The target was the Activator of Hsp90 ATPase homologue 1/2-like C-terminal domain-containing protein from Halobacteria.

Target sequence: MTENTADEAEIETSERQMTIRRTFDAPRDRVFDAWTNPDQVDSWWGPNGFTTKTDEMDVQSGGVWEFEMIGPKGEEFSNRITYDEVERPERLAYTQGSPDDPEQFEVTVTFEKEATDETVLTMEMRFPSARDLEEAMEFGADGGAKQTLEKLADYLRGDGANGGRK

Starting minibinder sequence: MSEEERRRRLEIFRRIKKIALKKLREAQEKFERNLGFLSEEKRERLRRNLSALARLLEEPPEGDVGLAAAILYMMLSAAKAVRGPND

The predicted pose of the binder on its target:
């Protein structure tokens, strides 16, 4: 049994892939819903200081999630995610992009039931090349991914749509 | 969080911001160099995006690693979007 590190994100890298894993104190269906329900994902997605506003979210193979990330002074950055595979409640595969750069990197998220109220999430981000991964890591992509999952943990603890049971 | 850990994070944030400013200047130069290869719609969108990134870098929240990483990620995306055939 790991001690305090079980609730912290762990990161590994390979040639062109960054993998981040974290355990959440929530049922798998709740964690999956947090990633796929527009009212929920808008509450936690993105770095601190940004607001996420979903324009369209169609969570199925071939569907898209179009959203705006709005900065502290109203700066808007359009994003588009294209879902490649959706296997509720255990797996999402999608391509992260924007209108002008639609294929930035691929993501696979797996949700493993560890116990009734415990989910291990593994997020694999695969970049087009080792060079692209290196640039992302140079700019702190690992820290950004850790923060994003910390925000998800806070959302799940803070009585989001389904989190108040504790 | 200890004061020592907070100071360490602040140093990381400052370094990331310095890198972001350099990449922003490079992206702006590539944008100007490649105007002729971009549609008018894409020019307008990219000009707005680069201006927005510049404003974010003027006053990013101090010590927020996730914000700095997101800004750098968006700048990497913007830099790719402004590339021309020879970039």
């Amino acid at each position: 049994m790991t001690e305090n590190t079980a609730d912290e994100a762990e990161i590994e890298t390979s040639e062109r892939q960054m993998t981040i894993r974290r355990t959440f104190d929530a049922p798998r269906d709740r964690v999956f819903d947090a990633w796929t329900n527009p009212d929920q994902v808008d509450s936690w997605w993105g770095p601190n200081g940004f607001t996420t506003k979903t324009d369209e979210m169609d969570v199925q193979s071939g569907g898209v999630w179009e959203f705006e990330m709005i900065g502290p002074k109203g700066e808007e950055f359009s994003n588009r995610i294209t879902y490649d595979e959706v296997e509720r409640p255990e797996r999402l595969a999608y391509t992260q992009g924007s209108p002008d750069d639609p294929e930035q990197f691929e993501v696979t998220v797996t949700f493993e039931k560890e116990a009734t109220d415990e989910t291990v999430l593994t997020m694999e981000m695969r970049f087009p090349s080792a060079r692209d991964l290196e640039e992302a890591m140079e700019f702190g992509a690992d820290g950004g991914a850790k923060q994003t999952l910390e925000k998800l943990a806070d959302y799940l603890r803070g009585d989001g749509a389904n989190g108040g049971r504790k | 969080m200890s004061e020592e850990e907070r100071r360490r994070r602040l140093e990381i944030f400052r370094r990331i911001k310095k890198i972001a400013l350099k990449k922003l200047r490079e992206a702006q130069e590539k944008f100007e160099r490649n105007l002729g290869f971009l549609s008018e719609e894409k020019r307008e969108r990219l000009r707005r995006n680069l201006s927005a990134l510049a404003r974010l870098l003027e006053e990013p929240p101090e010590g927020d690693v996730g914000l700095a990483a997101a800004i750098l990620y968006m700048m990497l995306s913007a830099a790719k979007a402004v590339r021309g055939p020879n970039d």

All structures and binding effects described here were computed rather than measured.

The first mutant, N to E at position 49 with K to R at position 80, probably bound more tightly than the starting design, and became the current lead. In the binder's second helix, N49 had only grazed the target, whereas the longer E49 packed against target F77 and hydrogen-bonded to the backbone of S78, despite the like charge of nearby D100. In the third helix, R80 formed a salt bridge with target D101 in place of the lysine's bridge to D132. Either substitution could have supplied the gain.

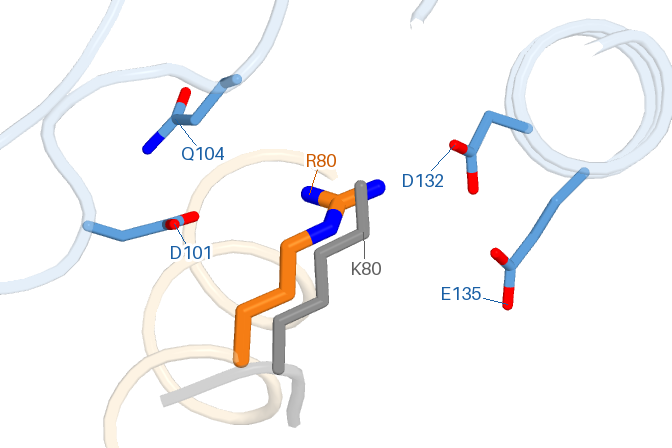
K to R at position 80 near target D101, Q104, D132 and E135, with the old side chain gray, the new one orange and target residues blue. Dashes in these pictures mark polar contacts in a single prediction; the description keeps to bonds found in a majority of the models.

The mutant with K to R at position 23 and S to Q at position 77 was predicted to engage the target about as strongly as the current lead, and was set aside. In the first helix, arginine preserved the lysine's salt bridge to target E135 and its packing on F139. In the third, glutamine kept the serine's hydrogen bond to target Q104 but lost that to S98.

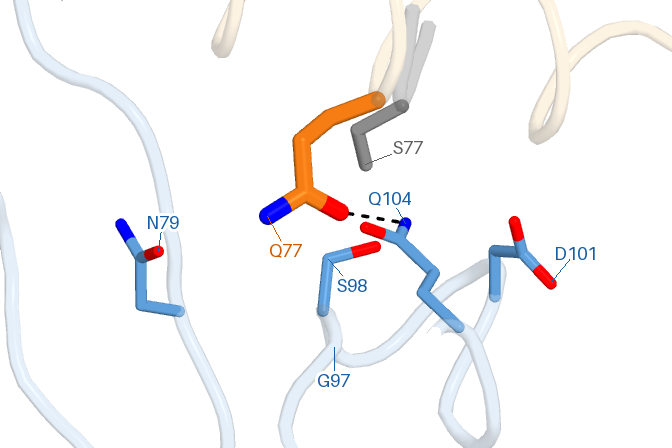
S to Q at position 77, with target S98, D101 and Q104.

With I to V at position 19 and E to N at position 59 in place, predicted binding was about the same, and neither was kept. The smaller valine in the first helix still reached target F139, though no longer E138. The neutral asparagine, in a loop, gave up a salt bridge to target K73, which therefore appeared dispensable.

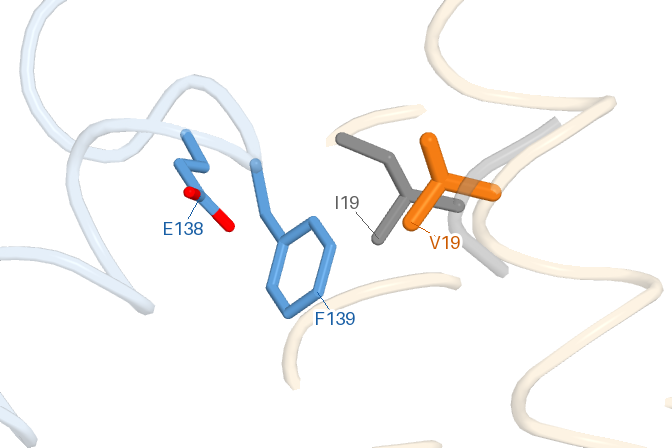
I to V at position 19, with target E138 and F139.

K to H at position 42 was examined together with A to K at position 52. Predicted binding was greatly diminished, and the pair was discarded. These second-helix residues had rested against the target, K42 on D100 and A52 on E75 and F77. A long lysine may not have fitted the alanine's space, but the mutant could not be placed reliably, leaving the cause uncertain.

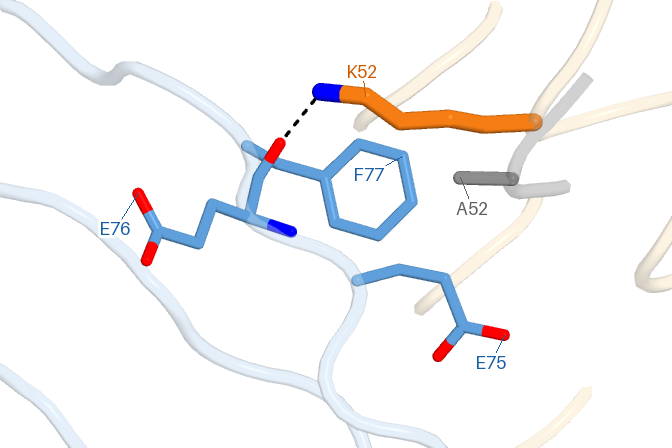
A to K at position 52, with target E75, E76 and F77.

Substituting Y to T at position 73 and L to F at position 76 probably left the binder holding the target just as tightly, so the current lead stood. In the third helix, Y73 had contacted target Q104 and F105, and L76 had packed on E135 and F139. Neither replacement made a lasting contact, and the contacts did not explain why this cost so little.

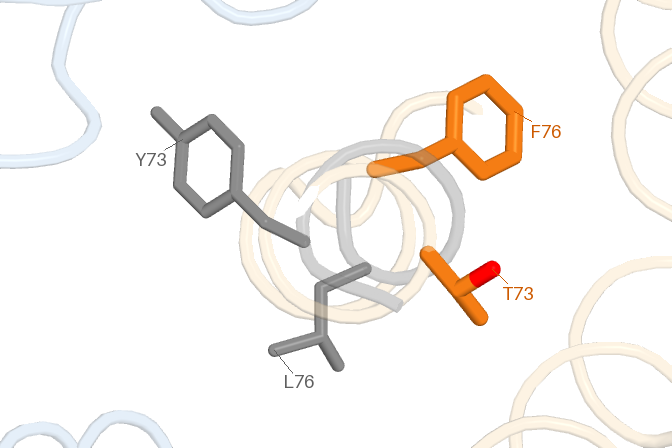
Y to T at position 73 and L to F at position 76, with the old binder laid onto the new pose.

The mutant combining E to D at position 49 with A to L at position 69 was predicted to engage the target less strongly, and was dropped. The shorter aspartate lost both the packing on target F77 and the hydrogen bond to the S78 backbone. In the third helix, the bulkier leucine only brushed target F139, while binder Y73 lost hold of target Q104 and binder M74 of target F50. Lost reach, crowding or both may have been responsible.

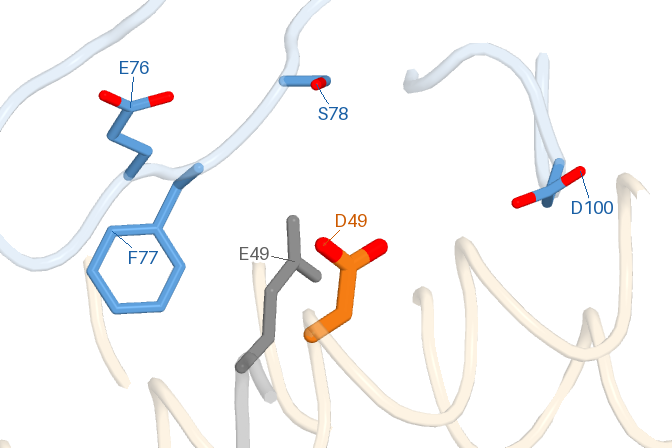
E to D at position 49, with target E76, F77, S78 and D100.

With R to A at position 45 and E to A at position 49, predicted binding was far weaker, and the current lead was retained. Alanine could supply neither the salt bridge from R45 to target D100 nor the reach of E49 to target F77 and S78. The second helix plausibly lost its anchorage, although no trustworthy pose emerged to confirm this.

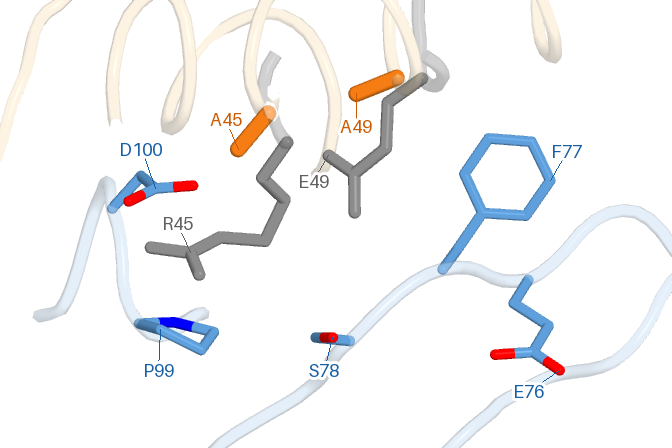
E to A at position 49 and R to A at position 45, laid onto the earlier design's pose, with target F77, S78 and D100.

The next mutant carried A to S at position 69 and R to K at position 80. Predicted binding was essentially unaffected, and it was not adopted. Serine, still small, settled against target G140, which alanine had only skimmed. Lysine kept the packing on target D101 without the salt bridge, hinting that position 49 had contributed more to the first mutant's gain.

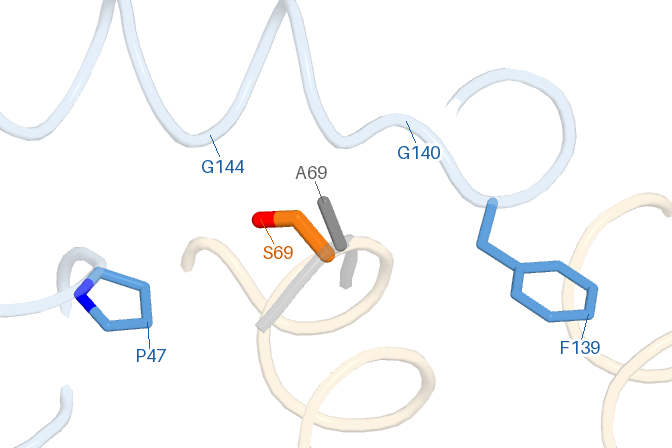
A to S at position 69, with target P47, F139, G140 and G144.

The substitutions L to F at position 38 and E to D at position 59 probably tightened binding, and this mutant became the current lead. Both lay in binder loops. Position 38 had no stable target contact before or after, while D59 kept the salt bridge to target K73 and added a backbone hydrogen bond to it. Binder R45 also gained packing on target P99. The shorter acid may have drawn its loop closer, but an indirect effect of F38 could not be excluded.

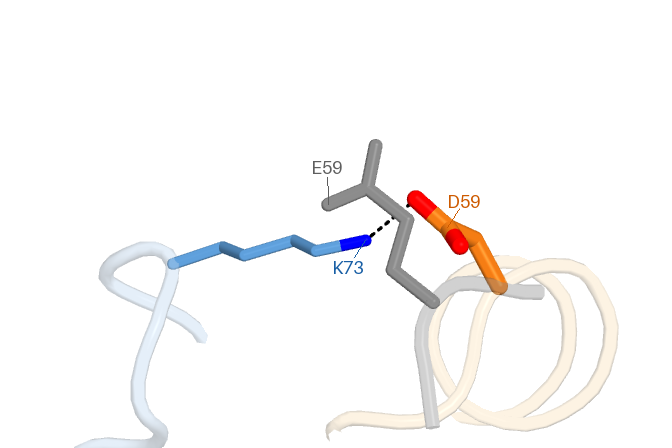
E to D at position 59, with target K73.

The mutant with Y to K at position 73 alone was expected to engage the target about as strongly as the current lead, and was not kept. Lysine still packed on target F105 but lost the tyrosine's contacts with Q104. As with threonine earlier, the aromatic ring seemed unnecessary.

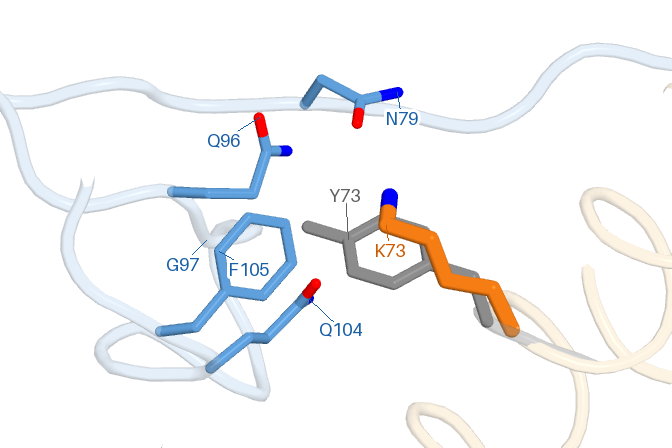
Y to K at position 73, with target Q96, Q104 and F105.

With E to D at position 49 and L to Q at position 72, modelled binding was weaker, and the current lead was unchanged. Aspartate again failed to reach target F77 and S78 while remaining near the negative D100. In the third helix, glutamine still lay against target F139, though a polar amide probably suited that ring less well than leucine.

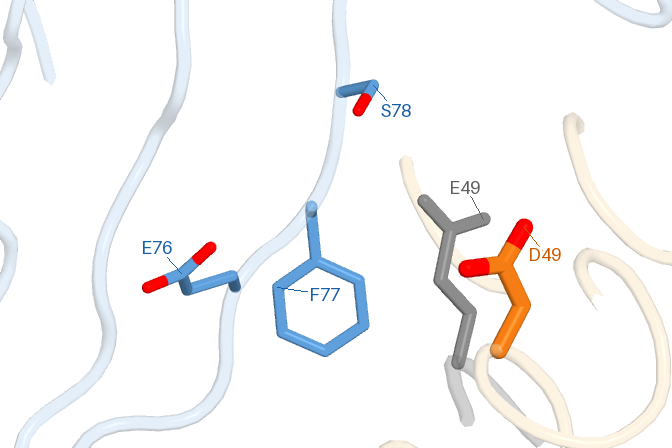
E to D at position 49, with target E76, F77 and S78.

K to N at position 23 was tested alongside D to A at position 64. Predicted binding was diminished, and both were rejected. K23 had formed a salt bridge with target E135, and the loop residue D64 a hydrogen bond with target Q147. Neither replacement held a contact, so either polar loss could have mattered.

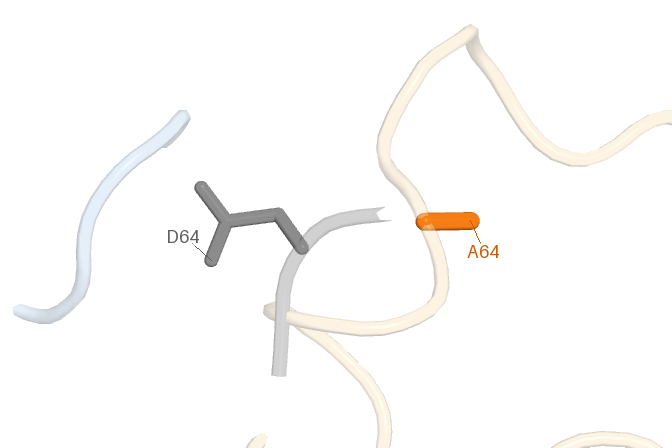
D to A at position 64, with the old binder laid onto the new pose.

Introducing A to S at position 20 and E to K at position 49 probably left binding about as tight, and the current lead stayed. Position 20, in the first helix, made no persistent target contact with either residue. K49 lost the hydrogen bond to target S78 but still packed on F77, and no longer set a like charge beside D100. Length thus seemed more important here than the sign of the charge.

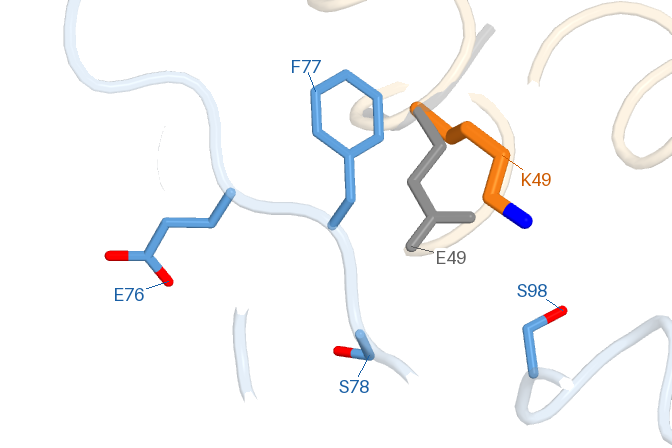
E to K at position 49, with target E76, F77, S78 and S98.

The mutant with L to Q at position 53 and A to I at position 69 was predicted to engage the target far less strongly, and was abandoned. In the second helix, glutamine put a polar group against target F77, where leucine had packed. Isoleucine met target P47 and G144 instead of G140, while binder L56 lost target F77 and binder E49 its bond to target S78. Bulk at position 69 may have pried the surfaces apart, consistent with the leucine and serine mutants, though it was never tested alone.

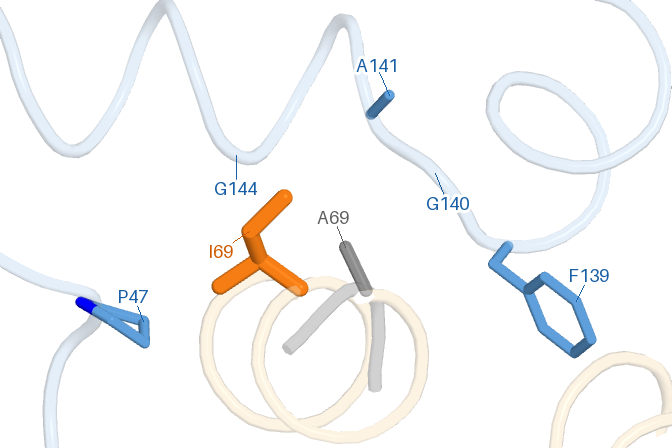
A to I at position 69, with target P47, F139, G140 and G144.

With S to P at position 77 in place, predicted binding was far stronger, and this mutant became the current lead. Serine had hydrogen-bonded to target D101 and Q104; proline bonded to Q104 through its backbone, and the pose shifted. Binder K23 gained a salt bridge to target E138, binder L56 packing on target F50, and binder G66 a backbone hydrogen bond to target Q147, although some other contacts were lost. Proline often bends a helix, and may have reseated the third helix in a way glutamine had not.

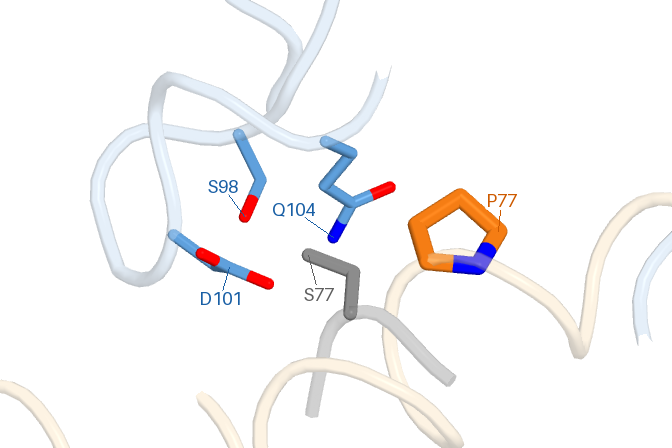
S to P at position 77, with target S98, D101 and Q104.

M to K at position 75 was then examined. Predicted binding was sharply diminished, and the substitution was discarded. This third-helix methionine had packed on target F139, whereas lysine found no stable partner. The pose moved, and the newly gained links to target E138 and Q147 disappeared. A charge was apparently a poor replacement for this hydrophobic contact.

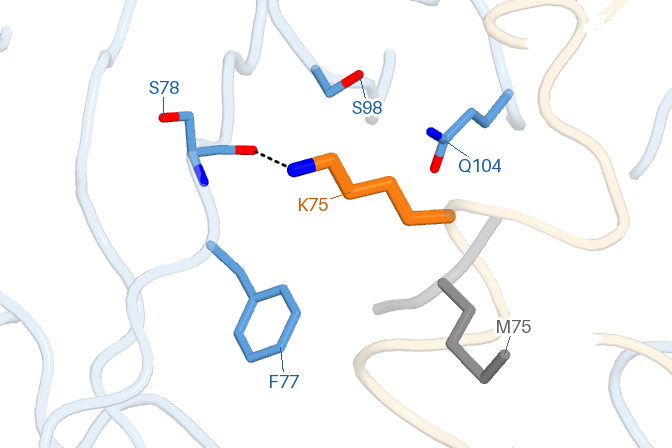
M to K at position 75, with the old binder laid onto the new pose and target F77, S78, S98 and Q104.

The best design overall carried L to F at position 38, N to E at position 49, E to D at position 59, S to P at position 77 and K to R at position 80. It was predicted to bind far better than the starting design, with a confidently modelled interface.

Final sequence: MSEEERRRRLEIFRRIKKIALKKLREAQEKFERNLGFFSEEKRERLRRELSALARLLEDPPEGDVGLAAAILYMMLPAARAVRGPND

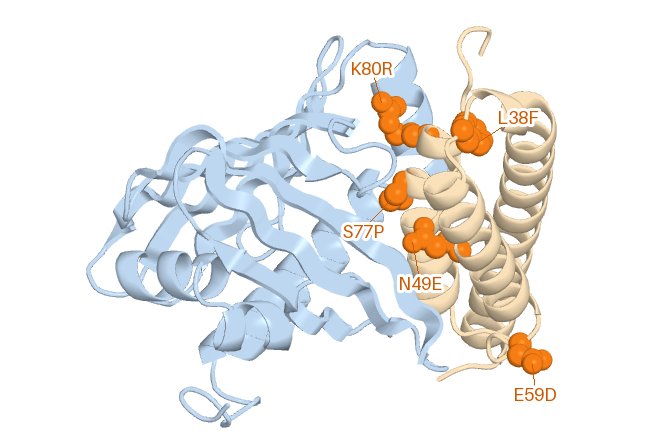
The whole final complex, with the target pale blue, the binder pale orange and side chains differing from the start as orange spheres.

The predictions favored nonpolar cover for the target's aromatic residues: binder A52, L53, L56 and M74 on target F77, binder L56, A70, I71 and M74 on target F50, and binder L72, M75 and L76 on target F139. They also favored a long side chain at binder position 49, a small one at 69 and proline at 77, while position 73 was permissive before proline was introduced. Complementary charges surrounded this core, with binder K23 facing target E138, binder R45 facing target D100, binder D59 facing target K73, and binder R80 and R83 facing target D132.

The clearest substitution to avoid was lysine at binder position 75. On the weaker evidence of paired substitutions, the predictions also disfavored shortening position 49, adding bulk at 52 or 69, making 53 or 72 polar, and removing the charges at 23 and 64 together or at 45 and 49 together.